# Fitting an antibody to a charged helical surface

How can a binder cover nonpolar side chains and exposed backbone when acidic and basic groups lie all around them? Burying a charge costs hydration, so even a salt bridge may not repay its price. This is the problem posed by our target, an XRE family transcriptional regulator from Alphaproteobacteria.

Target sequence: MSGRGRLAWNLRLLRGARGLSQETLAVDAGVAAPYLSGIERGVRNPTVDVLDRLAGALGVEIDALLRAPDADDTPPMPLRAGRKPGRPRTPKAGYTG

Starting antibody Fv: VH: QVQLVQSGAEVKKPGASVKVSCKASGYSSTLRNINWVRQAPGQGLEWMGWINFYNGKADYAQKVQGRVTMTADTSTSTAYMDLRSLRSDDTAVYYCARLYYSSKDYGLNVWGQGTTVTVSS VL: DIVMTQTPLSLSVTPGQPASISCKSSQSRSHGDVSLFFYWYLQKPGQPPQLLIYEASKRASGVPDRFSGSGSGTDFTLKISRVEAEDVGIYYCMQLAQLRPTFGQGTKVEIK

This is the structural model for those sequences.
Amino acid sequence: MSGRGRLAWNLRLLRGARGLSQETLAVDAGVAAPYLSGIERGVRNPTVDVLDRLAGALGVEIDALLRAPDADDTPPMPLRAGRKPGRPRTPKAGYTG
Amino acid sequence: QVQLVQSGAEVKKPGASVKVSCKASGYSSTLRNINWVRQAPGQGLEWMGWINFYNGKADYAQKVQGRVTMTADTSTSTAYMDLRSLRSDDTAVYYCARLYYSSKDYGLNVWGQGTTVTVSS
Amino acid sequence: DIVMTQTPLSLSVTPGQPASISCKSSQSRSHGDVSLFFYWYLQKPGQPPQLLIYEASKRASGVPDRFSGSGSGTDFTLKISRVEAEDVGIYYCMQLAQLRPTFGQGTKVEIK
Repeated sequence: MSGRGRLAWNLRLLRGARGLSQETLAVDAGVAAPYLSGIERGVRNPTVDVLDRLAGALGVEIDALLRAPDADDTPPMPLRAGRKPGRPRTPKAGYTG
Repeated sequence: QVQLVQSGAEVKKPGASVKVSCKASGYSSTLRNINWVRQAPGQGLEWMGWINFYNGKADYAQKVQGRVTMTADTSTSTAYMDLRSLRSDDTAVYYCARLYYSSKDYGLNVWGQGTTVTVSS
Repeated sequence: DIVMTQTPLSLSVTPGQPASISCKSSQSRSHGDVSLFFYWYLQKPGQPPQLLIYEASKRASGVPDRFSGSGSGTDFTLKISRVEAEDVGIYYCMQLAQLRPTFGQGTKVEIK
């Protein structure tokens, strides 16, 4: 898994664990919401300073943002493009933690 | 290594307040989240809340919501827990702890030595 | 709210015999890797809790290999292959999936 792939996966995981929307996390981390959305889709290459702000806003060490899956984990699914905040889009309803 | 050093034991009467401090020291003294966990005599561990040093946000357990304030002073690397309107069942050892997610074991879980707070008439 | 339920709550063990502690979570909160947020602690008498196991199965630095963790989903187990006198204390499971620590009730382990 690429560095951007790990970042996208771990940000979605950790943000979901906090119960935060992308918009709320973006405000807390001082980044634009479309930029955060791009990071979570794996299409942005943020700076270390941006990673530091995201980790701080999530209350985690920066290494948590780049954690590799365990060897026995299912490979991450491809990220979906163009999702909107506030609800899961396909195949509906309540996907995330 | 990071160490968490807490303020000393306190004896209080019902209705008073207590403010416990938790100072980070060592190589990496910058704190992100500091959790407060208490343990009444003979009882288990009870999470009270956390304070995020980065943005000043706090999150409190429902059981203590409204009576507790957690703050952070980044200039001194010190977290504070202020518990008001004390009752006898607030008698406990109060721990500060760095309990947050990391992919590595060291630096992940660091506990202060504990502060005994006794509430008695 | 996540509730962590430990069994047994108390355990008396003959030295050298195995011990097993179960911890069940009321629900899973993470995608595909629930064990990331699962920990075991030992609190020896008069001490703060100390980390034994992180990520459900990984021993913390300095923890003897007689301690092992396993499990996934909502069911996790700590095993001590041969209990020794220094293993006396209270064992806690903890999960951190929502960045709100949730502890089990504790399991007191004593030597008989």

The structures and binding effects described here may look plausible, but all are computed and none measured. Binder residues carry HC or LC for the heavy or light chain, and unprefixed residues belong to the target. Numbering is sequential along each chain.

At the start, HC CDR2 meets Arg18, Asp28 and the helix around Gly56. HC CDR3 reaches Leu14 and the stretch from Val60 to Arg67, while the LC touches Leu13, Ala17, Arg18 and Arg67. Each mutant is made from the best design so far, and its substitutions are kept only if it scores higher.

## HC W50Q + HC S103E

With HC W50Q + HC S103E, predicted affinity decreases. HC Trp50 originally rests against Arg18, while HC Ser103 hydrogen-bonds to Asp63 and touches Arg67. The mutant cannot be placed reliably on the target. Losing the broad indole surface or putting an acid near Asp63 could each be responsible.

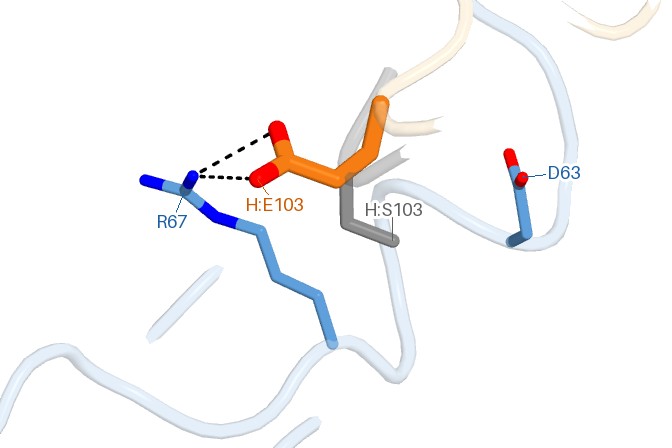
HC S103E is shown with Asp63 and Arg67, with the old side chain gray, the new one orange and target residues blue. Dashes in these pictures mark polar contacts in a single prediction; the discussion ignores those that don't recur across predictions.

## HC Y101N + LC L36Q

HC Y101N + LC L36Q scores below the starting design. HC Tyr101 covers Leu14, Ala64 and Arg67 and hydrogen-bonds to that arginine, which LC Leu36 also touches. No dependable complex emerges for the mutant, but polar amides are probably poor replacements for these largely nonpolar surfaces.

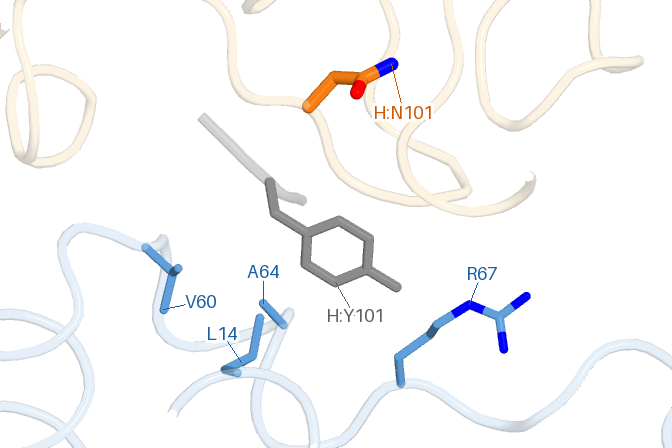
HC Y101N is overlaid on the earlier pose with Leu14, Val60, Ala64 and Arg67.

## HC S103D

HC S103D alone decreases predicted affinity. A hydroxyl that can donate a hydrogen bond to Asp63 becomes a carboxylate that may repel it. The mutant's binding geometry is uncertain, so this explanation rests on the starting contacts.

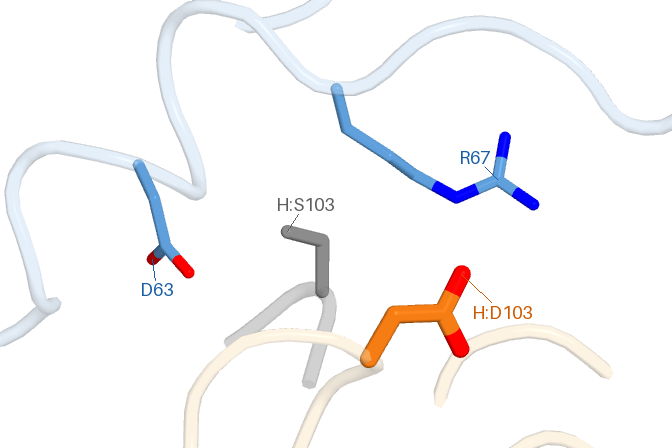
HC S103D is overlaid on the earlier pose beside Asp63 and Arg67.

## LC H31F + LC S35K

LC H31F + LC S35K scores far above the starting design, and both substitutions are carried forward. Neither original residue has a steady contact. LC Phe31 now lies against Gly16, whose lack of a side chain lets a flat ring approach the helix, while LC Lys35 has no stable partner in this model.

The binder also shifts. HC Tyr54 reaches Ala57, LC Gln98 forms a backbone hydrogen bond with Ala17, and HC Arg98 loses its salt bridge to Glu61. The gain may reflect this broader fit and cannot be assigned to either substitution alone.

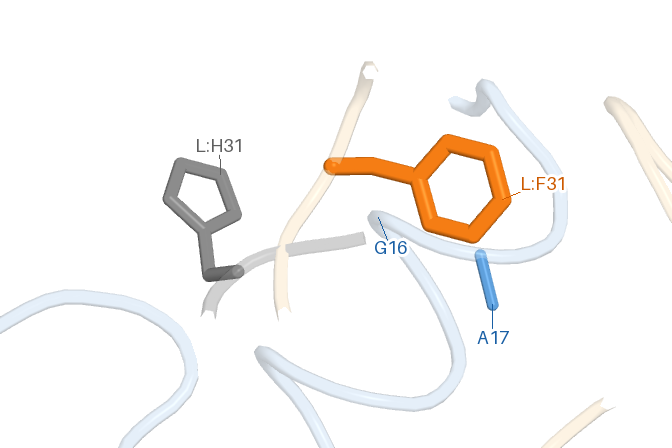
LC H31F is shown with Gly16 and Ala17, the old binder overlaid on the new pose.

## HC D105L

Predicted affinity increases greatly with HC D105L, which is kept. HC Asp105 has no steady contact, whereas the leucine lies against Arg67. Elsewhere, LC Leu99 gains contact with Gly19 and HC Arg32 loses its salt bridge to Asp52. An arginine need not be met by an acid: its methylene groups offer nonpolar surface, which leucine may be exploiting.

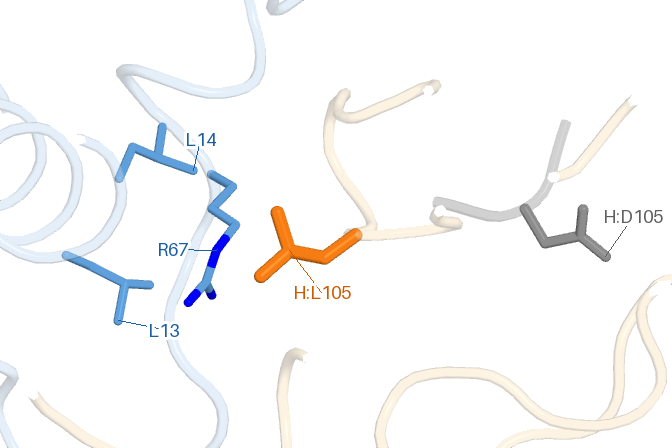
HC D105L is shown with Leu13, Leu14 and Arg67, the old binder overlaid on the new pose.

## HC Y54K + LC D33H + LC L99E

HC Y54K + LC D33H + LC L99E leaves predicted affinity about unchanged and is not kept. In a shifted pose, HC Lys54 retains Gly56 but loses the tyrosine's contacts with Arg53 and Ala57. LC His33 removes a negative charge near Asp73, preserves the hydrogen bond to the Thr74 backbone, and adds contacts with Leu13 and Pro76. LC Glu99 touches Gly86 instead of Gly19. Gains and losses may be cancelling.

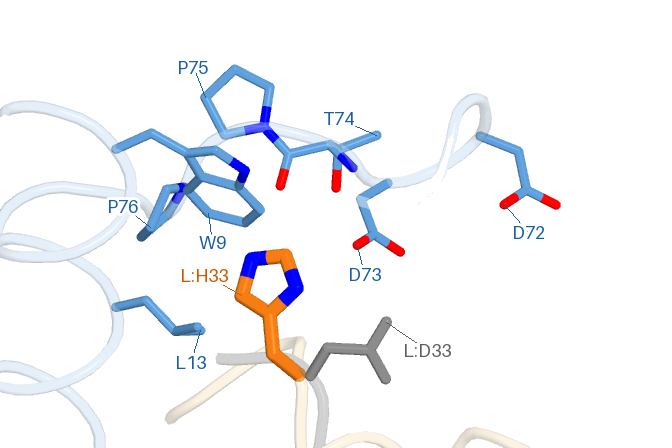
LC D33H is shown with nearby residues including Leu13, Asp73, Thr74 and Pro76.

## HC R32K + HC Y101F + LC P101Y

HC R32K + HC Y101F + LC P101Y increases predicted affinity and becomes the best design so far. HC Lys32 touches Gly59 and Glu61, giving up the arginine's hydrogen bond to the Val60 backbone and its salt bridge to Glu61. HC Phe101 preserves the tyrosine's contacts with Leu14 and Val60 and its backbone hydrogen bond with Glu61, so the hydroxyl appears dispensable. LC Tyr101, like the proline, has no steady contact.

Elsewhere, HC Asn33 gains a hydrogen bond to the Gly59 backbone and HC Asp59 pairs with Arg18, while LC Phe37 leaves Leu14 and LC Leu99 leaves Gly19. The benefit may therefore be indirect, and no single substitution can claim it.

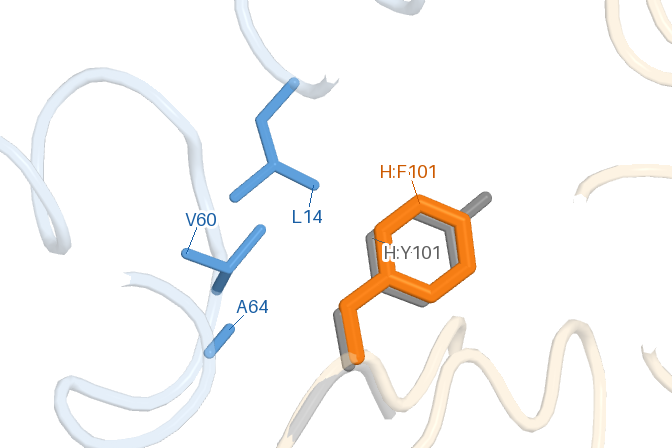
HC Y101F is shown with Leu14, Val60 and Ala64.

## HC N33H + HC W50T + HC N55K

HC N33H + HC W50T + HC N55K scores far below the best design so far. HC His33 touches Gly59 but loses the hydrogen bond, and HC Thr50 loses the tryptophan's contacts with Arg18 and Gly59. HC Lys55, like the asparagine, only grazes Asp28. A new salt bridge from HC Lys32 to Glu61 apparently cannot offset the poorer fit around Gly59.

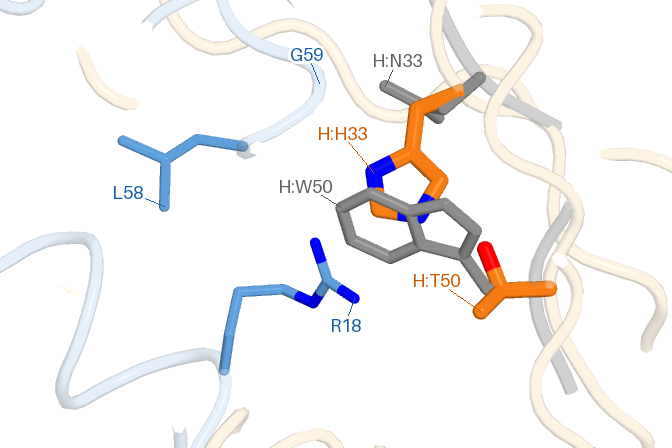
HC N33H + HC W50T is shown with Arg18, Leu58 and Gly59.

## HC F101V

With HC F101V, predicted affinity decreases. Valine keeps the Val60 contact and the backbone hydrogen bond with Glu61 but no longer reaches Leu14. This isolated substitution suggests that being hydrophobic is not enough: the side chain must also span the distance between Leu14 and Val60.

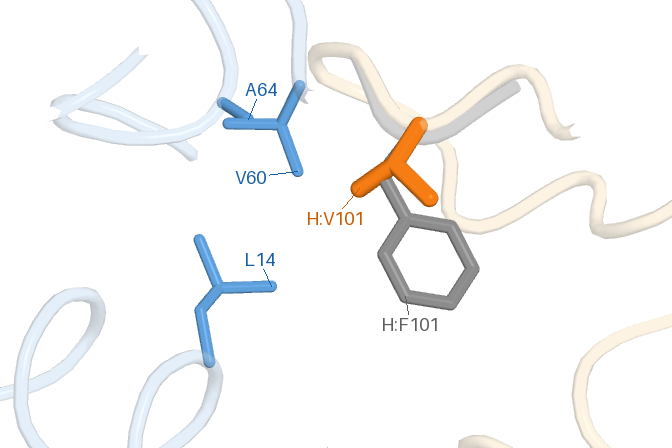
HC F101V is shown with Leu14, Val60 and Ala64.

## HC Y54K + LC L99D

HC Y54K + LC L99D sharply decreases predicted affinity. HC Lys54 keeps Gly56 but loses Ala57. LC Asp99 retains the leucine's contacts with Ala17 and Arg18 and adds a salt bridge to the latter. However, HC Asp59 loses its own bridge to Arg18, and HC Asn33 its hydrogen bond to Gly59. The new acid may simply displace the arginine's existing partner.

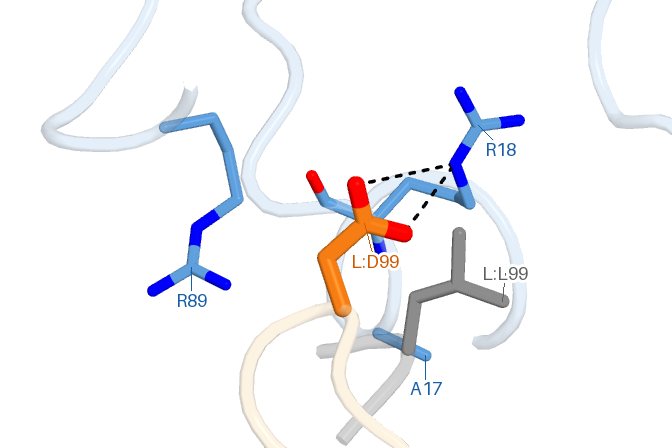
LC L99D is shown with Ala17, Arg18 and Arg89.

## HC T30D + LC L99E

The mutant HC T30D + LC L99E scores far below the best design so far. Local contacts do not explain this: HC position 30 has no steady partner either way, and LC Glu99 keeps the leucine's contacts with Ala17 and Arg18. The pose shifts, however, breaking the links from HC Asn33 to Gly59, HC Asp59 to Arg18 and the HC Phe101 backbone to Glu61. New contacts from HC Tyr54 to Arg53 and HC Arg98 to Glu61 seem insufficient compensation.

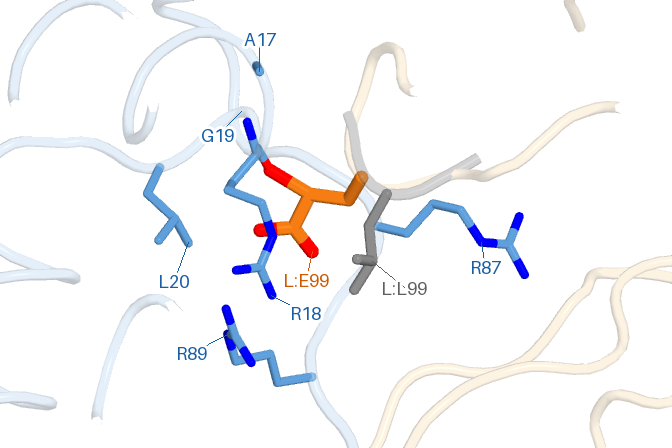
LC L99E is shown near Ala17, Arg18 and Gly19, the old binder overlaid on the new pose.

## HC S102K + HC L105F + LC F37L

Predicted affinity decreases greatly with HC S102K + HC L105F + LC F37L. HC Lys102 gives up the serine's contact with Glu61 and only brushes Arg67. HC Phe105 leaves Arg67 for Leu13, Leu14 and Ala17, while LC Leu37 keeps Ala17 but trades Leu13 for Arg18. The binder sits differently altogether, perhaps because the new ring occupies the patch that LC Phe37 vacates.

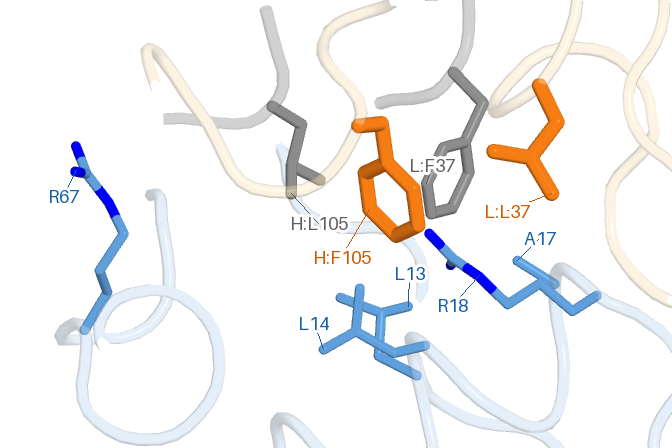
HC L105F + LC F37L is shown with Leu13, Leu14, Ala17, Arg18 and Arg67.

## HC K32R + HC F101Y + HC L105D

HC K32R + HC F101Y + HC L105D restores the starting HC and scores far below the best design so far. HC Arg32 and HC Arg98 form salt bridges with Glu61, yet HC Tyr101 only skims Leu14 and HC Asp105 loses contact with Arg67. The HC Asn33 hydrogen bond and HC Asp59 salt bridge also disappear. Charge pairing at Glu61 seems a poor exchange for a closely seated HC CDR3.

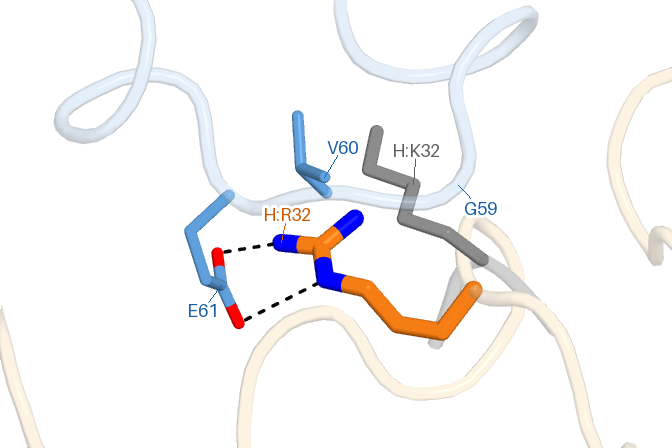
HC K32R is shown with Gly59, Val60 and Glu61, the old binder overlaid on the new pose.

## HC N52K

HC N52K brings a large decrease in predicted affinity. HC Asn52 hydrogen-bonds to the backbone of Gly56 and Ala57, whereas the longer lysine pairs with Asp28. The binder shifts: HC Tyr54 also engages Asp28, HC Asn33 switches from Gly59 to Gly56, and HC Lys32 leaves Gly59 and Glu61. The short amide probably holds these loops in register at the helix end.

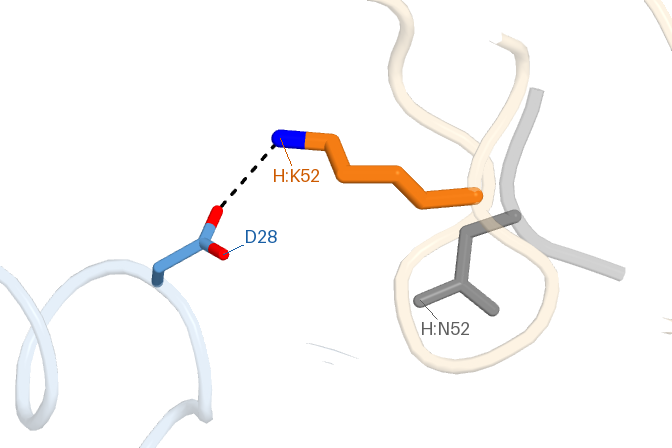
HC N52K is shown with Asp28, the old binder overlaid on the new pose.

## HC L105K + LC S30D + LC L36F

HC L105K + LC S30D + LC L36F scores far below the best design so far. Beforehand, HC Leu105 meets Arg67, LC Leu36 meets Leu13 and Asp73, and LC Ser30 has no steady partner. The mutant has no trustworthy pose, so repulsion between HC Lys105 and Arg67, or crowding by LC Phe36, remains conjecture.

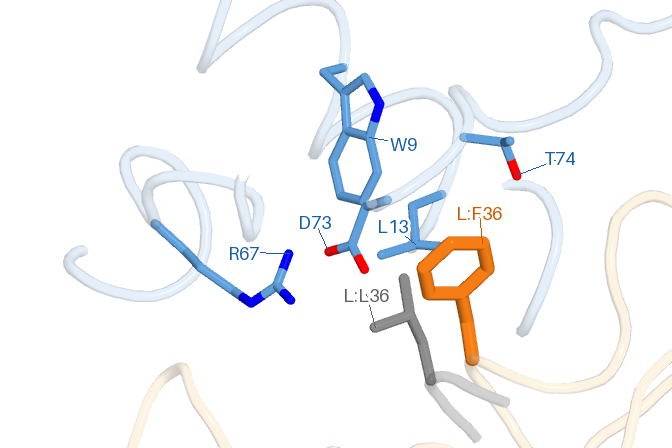
LC L36F is shown with Trp9, Leu13, Arg67, Asp73 and Thr74.

## HC S103D in the current background

In this background, HC S103D decreases predicted affinity greatly. The serine now only grazes Asp63, Ala64 and Arg67, and the aspartate stays marginally in touch with Asp63 and Ala64. The pose shifts, separating HC Lys32 from Gly59, HC Tyr54 from Ala57 and HC Asp59 from Arg18. Repulsion by Asp63, which needs no tight contact, would fit every acidic substitution tried here.

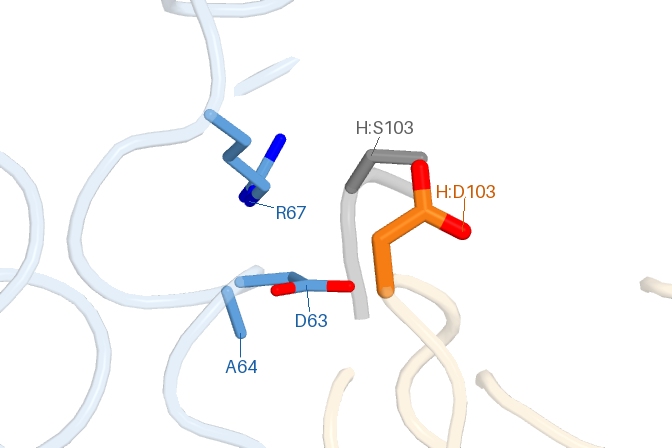
HC S103D is shown with Asp63, Ala64 and Arg67.

## HC N55D + HC Y100W + HC L105I

With HC N55D + HC Y100W + HC L105I, predicted affinity decreases steeply. HC Asn55 lies at the fringe of Asp28 and Ala57, HC Tyr100 against Glu61, and HC Leu105 against Arg67. The mutant's placement is too uncertain to reveal new contacts. An acid near Asp28, a bulkier ring or altered branching could each disturb the fit.

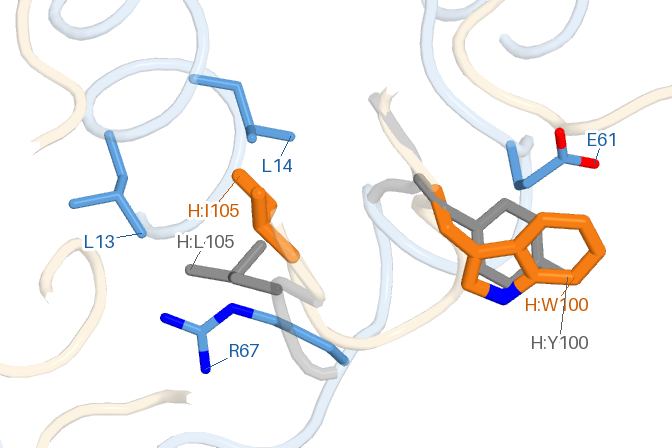
HC Y100W + HC L105I is overlaid on the earlier pose with Leu13, Leu14, Glu61 and Arg67.

## LC K35Y

LC K35Y scores far below the best design so far. Although it has no partner when first introduced, LC Lys35 by now forms salt bridges with Asp72 and Asp73. Tyrosine makes no steady contact, and the contact that LC Phe31 gains with Leu13 does not make up the difference. Positive charge beside this acidic loop therefore appears important.

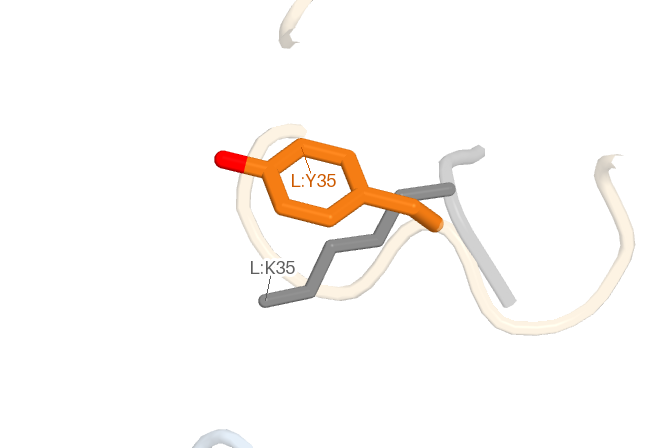
LC K35Y is shown with the old binder overlaid on the new pose and no target residue near enough to draw.

## What this target wants from a binder

The best design overall combines HC R32K + HC Y101F + HC D105L with LC H31F + LC S35K + LC P101Y. Its predicted affinity is far above that of the start, and its interface is modelled with confidence.

Final design: VH: QVQLVQSGAEVKKPGASVKVSCKASGYSSTLKNINWVRQAPGQGLEWMGWINFYNGKADYAQKVQGRVTMTADTSTSTAYMDLRSLRSDDTAVYYCARLYFSSKLYGLNVWGQGTTVTVSS VL: DIVMTQTPLSLSVTPGQPASISCKSSQSRSFGDVKLFFYWYLQKPGQPPQLLIYEASKRASGVPDRFSGSGSGTDFTLKISRVEAEDVGIYYCMQLAQLRYTFGQGTKVEIK

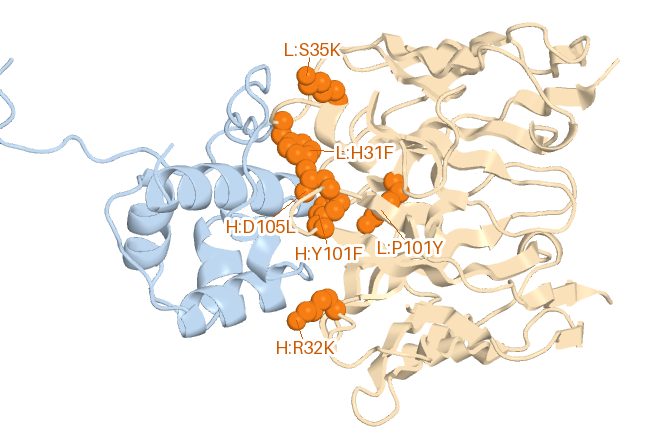
The final complex is shown with the target pale blue, the binder pale orange and side chains that differ from the start as orange spheres.

The predictions favor a nonpolar center with well-matched shapes: an aromatic ring at HC 101 spanning Leu14 and Val60, and leucine at HC 105 against Arg67. LC Phe31, LC Leu36 and LC Phe37 cover the helix from Leu13 to Ala17, and HC Trp50 covers Arg18 and Gly59, although none of these is tested alone.

Around that center, they favor short amides at HC 33 and HC 52 that hydrogen-bond to the target backbone from Gly56 to Gly59. Main-chain hydrogen bonds also join HC Phe101 to Glu61, and LC Gln98 and LC Leu99 to Ala17. Complementary charges line the edge. LC Lys35 beside Asp72 and Asp73 has the most direct support, while the model also pairs HC Asp59 with Arg18, HC Lys57 with Asp28 and LC Lys58 with Asp70.

The predictions argue against an acid at HC 103 or HC 105, a small side chain at HC 101, lysine at HC 52 and loss of the charge at LC 35. Several mutants gain a salt bridge and still score lower, so a new charge pair should be weighed against the packing and backbone hydrogen bonds it may displace.